The surface this binder covers on the target, a DUF6894 domain-containing protein from Alphaproteobacteria, has two main parts: a helical face of tyrosines and charged side chains, and a neighbouring loop rich in acids. The binder is a nanobody, numbered sequentially along its chain rather than by an antibody convention.

Target sequence: MPRFFFNVHDGSEHPDAEGTELPDIAAARAYAVRYFGDLLRGDPCAFWNGEEWKMEVTDEAGLLLFSLHFHGVDSPALAPHGPTILI

Starting nanobody: QVQLVESGGGLVQVGGSLRLSCVVSGSVSDSSPMGWYRQAPGKRREMVADIISEDLKVYAGSVKGRFTISRDNAKKTSYLQMNNVKPEDTGVYYCRLRSLEHYWGQGTQVTVSS

A model of the two together, with the target as the first chain:
Amino acid sequence: MPRFFFNVHDGSEHPDAEGTELPDIAAARAYAVRYFGDLLRGDPCAFWNGEEWKMEVTDEAGLLLFSLHFHGVDSPALAPHGPTILI
Amino acid sequence: QVQLVESGGGLVQVGGSLRLSCVVSGSVSDSSPMGWYRQAPGKRREMVADIISEDLKVYAGSVKGRFTISRDNAKKTSYLQMNNVKPEDTGVYYCRLRSLEHYWGQGTQVTVSS
Repeated sequence: MPRFFFNVHDGSEHPDAEGTELPDIAAARAYAVRYFGDLLRGDPCAFWNGEEWKMEVTDEAGLLLFSLHFHGVDSPALAPHGPTILI
Repeated sequence: QVQLVESGGGLVQVGGSLRLSCVVSGSVSDSSPMGWYRQAPGKRREMVADIISEDLKVYAGSVKGRFTISRDNAKKTSYLQMNNVKPEDTGVYYCRLRSLEHYWGQGTQVTVSS
């Protein structure tokens, strides 16, 4: 059964040293979505205080198979200097 | 401060059944991936079963159809039901919980006797 490594980056690196055996890449994609979602759900406030989150999934040789990215984008209305109000 | 405590190990006769439990304590999501691994003497630790959800469970080929993984999110507990056990199932069984860090229990011994 192939082994997949789910490496998480949230401003720090969290490499997956052990990996997880899964039957195929379809199972690895489903695993990644559930796992990433669980991490995001666990600390939603910390997300907005840190960098963009990503999960890079590799095989045993270290080849990147796919990645998930999660980031928030503020509109200009929330920019540090605020929106420009036109009179 | 996440801790995993396995229980339910012991001596079981070939063809018998045993249920392992893993209780999670500490600040962790109730939906974090959990799994059961085992290590026989002189062998590498191997995956036995992994559960993300009731719709996504994975089993090692050697236990498929005999073992069942489940979880009770309210109790933060994972279970491994071992049926029709074989001598090859002898080993130390570890619970794994996957968050940003990976957590392992101390292990519980299962010994299958003929």

Plausible as they may seem, all the structures and binding effects here are computed, not measured.

At the start, the nanobody's CDR1 loop meets the target's helical face around D38 and R41, while CDR2 lies near A30 and Y31. CDR3 spans from the target's Y31 and Y35 to the acidic loop at D16 and E18. Every swap is in the nanobody, and each mutant is compared with the parent sequence, the best design up to that point.

What does R98Q, in CDR3, do? Predicted affinity is about the same, so the parent sequence stays. The arginine forms a salt bridge with the target's D16, hydrogen-bonds to T20 and Y31, and lies against Y31 and Y35. Glutamine gives up D16 and T20 but touches and hydrogen-bonds to both tyrosines, while the nanobody's H102 gains a hydrogen bond to D16. These gains may offset the lost charge pair.

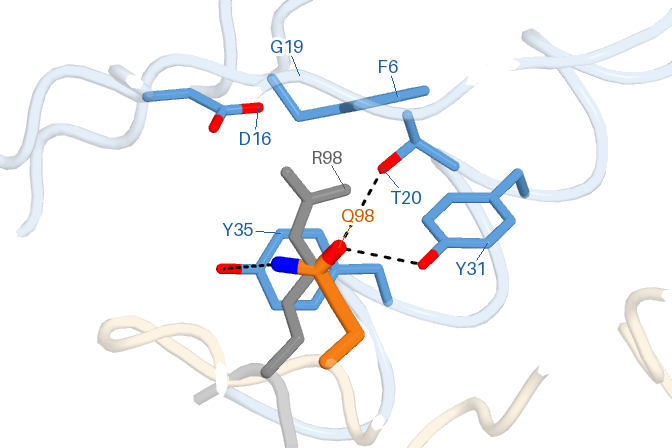
R98Q near the target's D16, T20, Y31 and Y35, with the old side chain gray, the new one orange and target residues blue. Each close-up shows one of several predicted models, with close polar atoms joined by dashes; some don't hold up in repeat predictions, and the text doesn't count them.

How does S29Y/R98Y, with a tyrosine in both CDR1 and CDR3, compare? It ranks lower and is dropped. The parent's S29 hydrogen-bonds to the target's D38 and its R98 pairs with D16, but the mutant cannot be placed reliably on the target. Either ring might crowd its site, and this pair cannot tell us which.

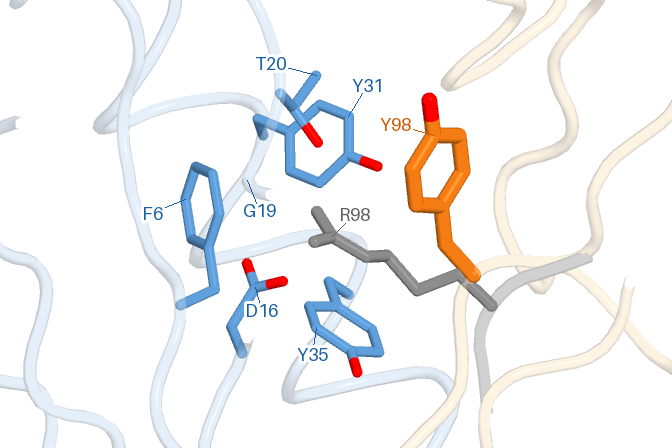
R98Y laid onto the earlier design's pose, near the target's D16, T20, Y31 and Y35.

What about replacing two serines with S29D/S99G? The predicted effect is negative, and no dependable binding geometry emerges. Aspartate would put a negative charge where S29 hydrogen-bonds to the target's acidic D38. The nanobody's S99 bonds to the target's Y35 through its backbone, which glycine could also do, though it may loosen CDR3. Both explanations remain inferences.

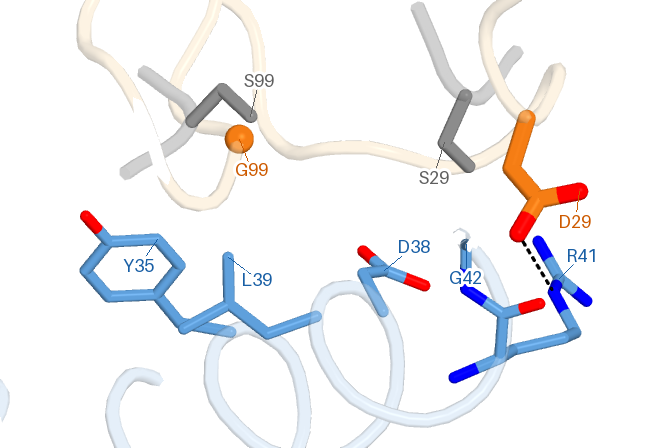
S29D/S99G with the target's Y35, D38, L39 and R41.

And if the CDR3 serine becomes leucine, S99L? Predicted binding hardly moves, and the parent is kept. Leucine makes the same backbone hydrogen bond to the target's Y35 and adds no contact of its own, although the nanobody's R98 trades some hydrogen-bond partners. A contact made by the main chain can plausibly survive a change of side chain.

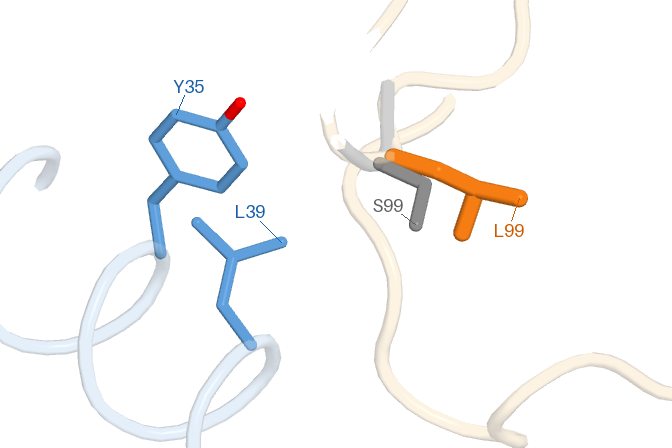
S99L beside the target's Y35 and L39.

What happens with R98Q/L100T, both in CDR3? This mutant is expected to reduce affinity, and its position on the target is uncertain. The parent's L100 nestles against the target's V8, H14 and L39, a largely nonpolar patch that the smaller, more polar threonine would probably cover poorly. Since R98Q alone was neutral, suspicion falls on L100T or on the combination.

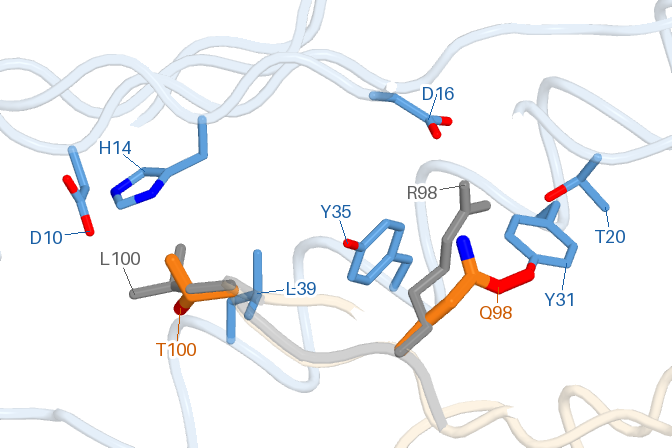
R98Q/L100T among the target's H14, D16, Y31, Y35 and L39.

What comes of D50P, in CDR2? The ranking is essentially unchanged, and the swap is not adopted. The aspartate only grazes the target's T20 and Y31, and proline has no lasting contact at all. Nearby, the nanobody's V58 slips away from the target's M1 and L22. Position 50 seems to contribute little directly.

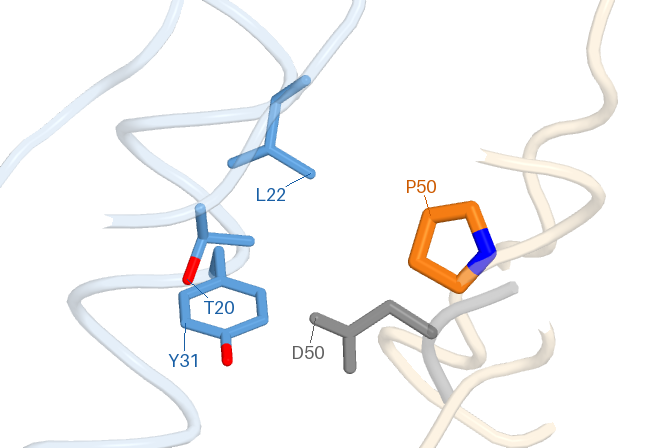
D50P near the target's T20, L22 and Y31.

How does S29T/L56R, in CDR1 and CDR2, fare? It is predicted to impair binding, with no trustworthy arrangement of the complex. Threonine retains the kind of hydroxyl that S29 offers the target's D38, but adds a branch. Arginine brings a long, charged chain where L56 rests against the target's A30 and Y31. That looks the harsher change, though neither is tested alone.

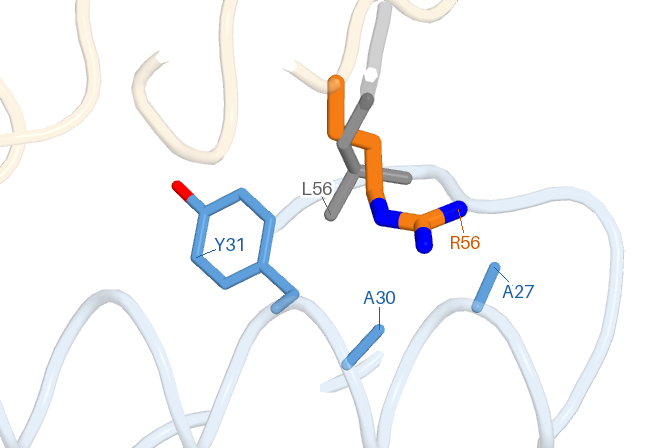
L56R laid onto the earlier design's pose, beside the target's A27, A30 and Y31.

What does tryptophan do in CDR3, as R98W? Predicted affinity is lower, and the model settles on no clear placement. The target's Y31 and Y35 might seem natural partners for an aromatic ring. Yet tryptophan cannot replace arginine's salt bridge to D16, and its rigid bulk may not fit where a slender, flexible chain does.

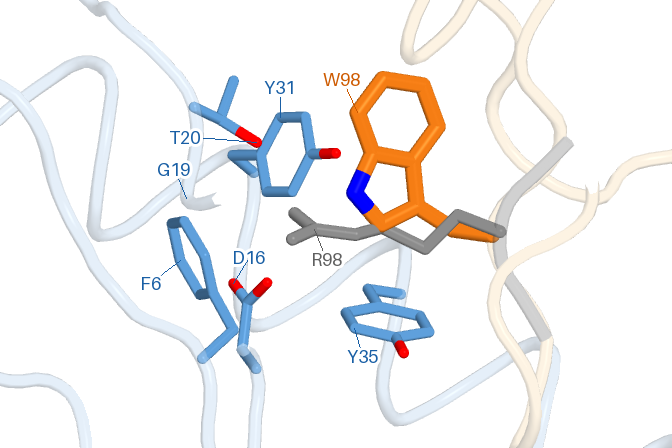
R98W with the target's D16, T20, Y31 and Y35.

Suppose the charges change, with S29K/R98D? The mutant ranks lower and has no well-defined docking. Lysine could in principle pair with the target's D38 in place of serine's hydrogen bond. Aspartate, however, would face the target's D16 with a like charge where arginine had an opposite one. Repulsion is a reasonable guess, but the lysine may share the blame.

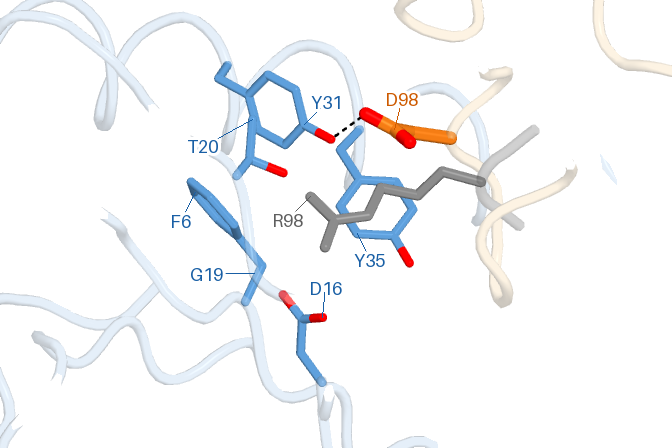
R98D near the target's D16, T20, Y31 and Y35.

What does R98Y do by itself? The predicted effect is negative, again without a reliable complex. This swap is therefore enough to lower the ranking without S29Y. Glutamine also lacks the salt bridge to the target's D16 and was tolerated, so the likelier trouble is fitting a ring beside the target's Y31 and Y35.

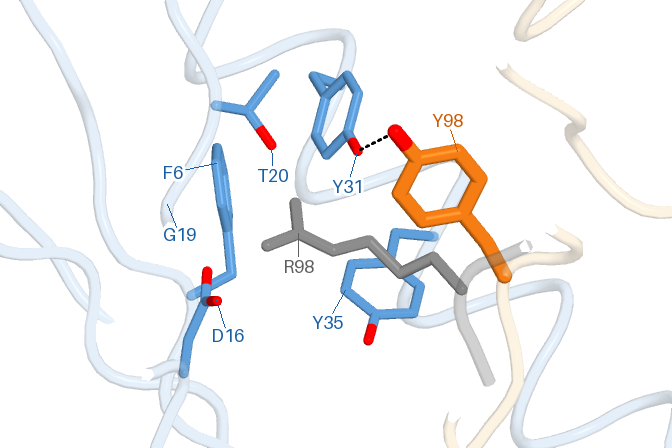
R98Y beside the target's D16, T20, Y31 and Y35.

Where does S32A/L100Y, in CDR1 and CDR3, take us? It is predicted to improve binding and becomes the parent sequence. Alanine loses serine's side-chain hydrogen bond to the target's D38 but keeps the backbone one. Tyrosine gives up leucine's contact with the target's V8, stays against H14 and L39, and reaches D10, touching it and hydrogen-bonding to it. A ring with a polar tip plausibly suits a nonpolar patch with an acid at its rim, but the credit belongs to the pair.

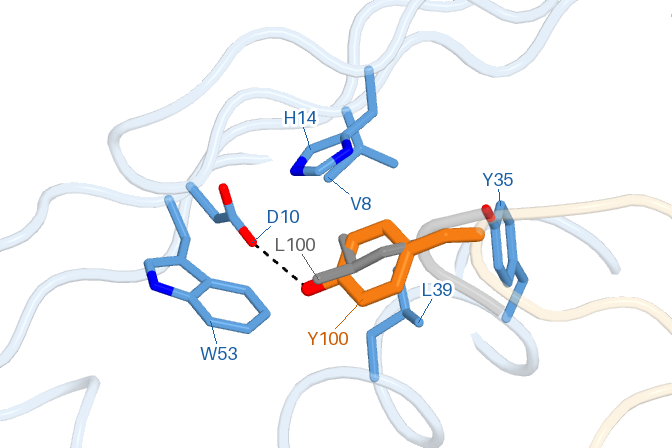
L100Y among the target's V8, D10, H14 and L39.

What follows if that new alanine becomes histidine, A32H? Predicted affinity is far lower, and the binding arrangement is left unresolved. The parent's A32 holds the target's D38 through its backbone. Serine and alanine both fit here, so the imidazole ring is probably too large to let CDR1 sit close to the helix.

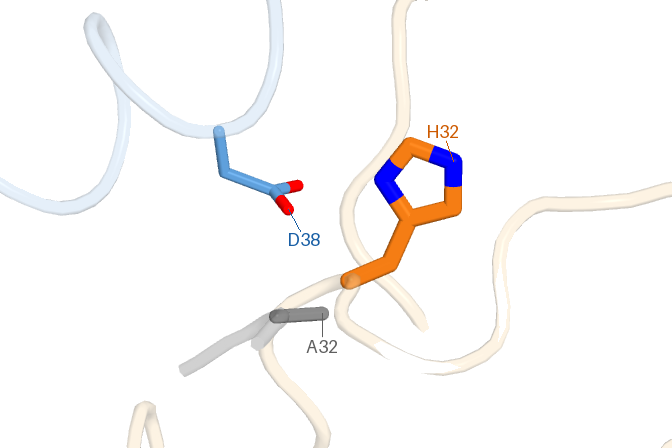
A32H beside the target's D38.

How does R98Q behave in the present parent? It ranks higher and is carried forward. Glutamine again surrenders the salt bridge to the target's D16, while lying against Y31 and Y35 and hydrogen-bonding to both; here arginine bonded only to Y35 of the two. The nanobody's R96 also shifts from the target's G19 and T20 to Y31. Arginine 98 had already lost its bond to T20 in this parent, so replacing it may cost less. A swap that is neutral in one sequence can matter in another.

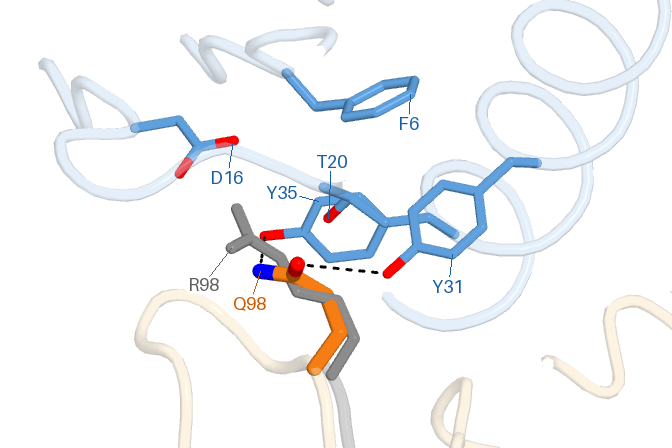
R98Q with the target's D16, T20, Y31 and Y35.

What is the effect of S31T, in CDR1? No real change in affinity is predicted, so serine stays. Both residues hydrogen-bond to the target's D38 and R41, and through the backbone to R34. The hydroxyl is preserved, and the extra methyl group apparently finds nothing to do.

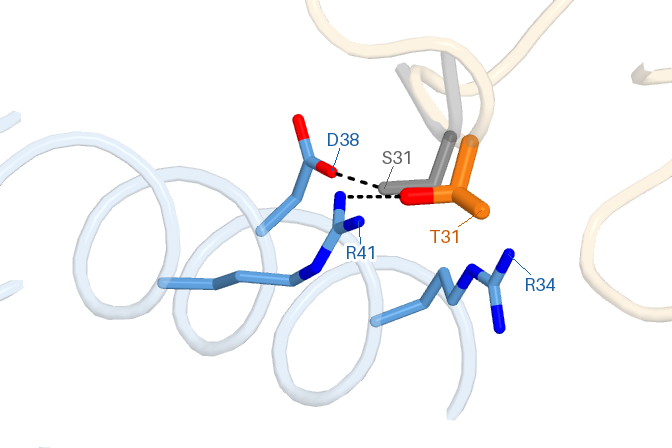
S31T among the target's R34, D38 and R41.

How about V58L/R96F, in CDR2 and CDR3? This pair is expected to reduce affinity and is set aside. Leucine touches the target's P23 just as valine does. Phenylalanine loses arginine's hydrogen bond to the target's Y31 and merely brushes T20 and Y31, while the nanobody's I52 loses touch with A30. New contacts elsewhere, to the target's R34 and E21, do not seem to compensate. The contacts point toward R96F, though it is not isolated.

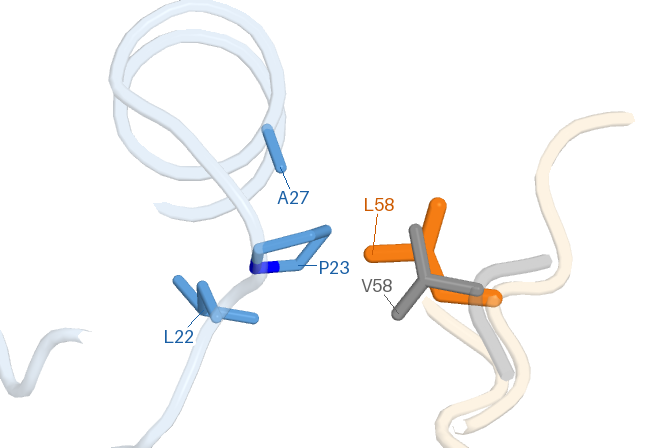
V58L near the target's L22, P23 and A27.

What results from P33I/H102K, in CDR1 and CDR3? Predicted affinity is higher, making this the new parent sequence. Isoleucine keeps proline's contacts with the target's Y31 and Y35 and extends to R34. Lysine turns histidine's hydrogen bond with the target's D16 into a salt bridge and still lies along E18 and G19. That acid thus regains the charged partner it lost with R98Q. Broader packing and charge pairing could each help, and their shares are unknown.

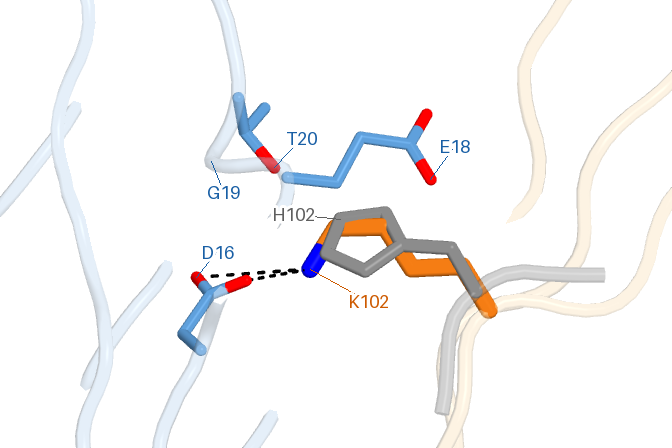
H102K beside the target's D16, E18, G19 and T20.

And S31T in this setting? The predicted effect is again neutral, and the parent is retained. Threonine reproduces serine's hydrogen bonds to the target's R34, D38 and R41. The nanobody's W104 gains a hydrogen bond to the target's E18, with no evident benefit. Either small hydroxyl side chain appears to serve.

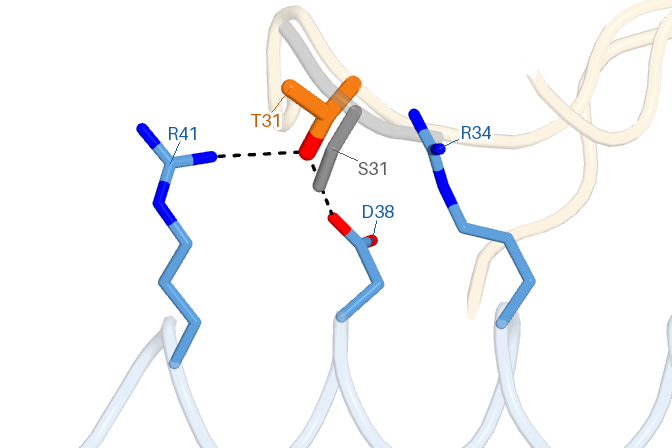
S31T with the target's R34, D38 and R41.

The best design overall carries S32A/P33I/R98Q/L100Y/H102K. It ranks far above the start, and its predicted interface is moderately confident.

Final nanobody: QVQLVESGGGLVQVGGSLRLSCVVSGSVSDSAIMGWYRQAPGKRREMVADIISEDLKVYAGSVKGRFTISRDNAKKTSYLQMNNVKPEDTGVYYCRLQSYEKYWGQGTQVTVSS

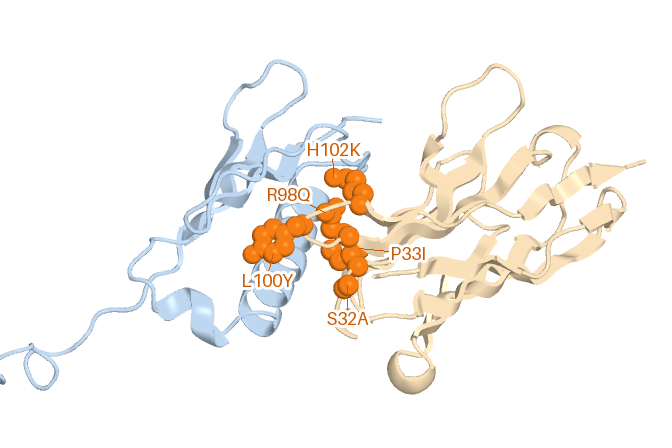
The whole final complex, with the target pale blue, the nanobody pale orange and the side chains that differ from the start as orange spheres.

So what does this target want from a binder? Around its Y31 and Y35, the predictions favor glutamine at nanobody position 98, which can both touch and hydrogen-bond to the rings, with isoleucine at 33 and arginine at 96 alongside. For the target's D16 they favor a positive partner, here lysine at 102, and for the patch formed by D10, H14 and L39, tyrosine at 100. The support for I33, Y100 and K102 comes from paired swaps.

Near the target's D38 and R41, the favored CDR1 has serine at 29, aspartate at 30 to pair with R41, serine or threonine at 31, and a small residue at 32. Nonpolar I52 and V58 in CDR2 cover the target's A30, Y31 and P23, while positions 50 and 99 each tolerate a substantial change.

The predictions argue most clearly against histidine at 32 and tyrosine or tryptophan at 98. On the weaker evidence of double mutants, they also discourage replacing S29, and placing arginine at 56, phenylalanine at 96, aspartate at 98, glycine at 99 or threonine at 100.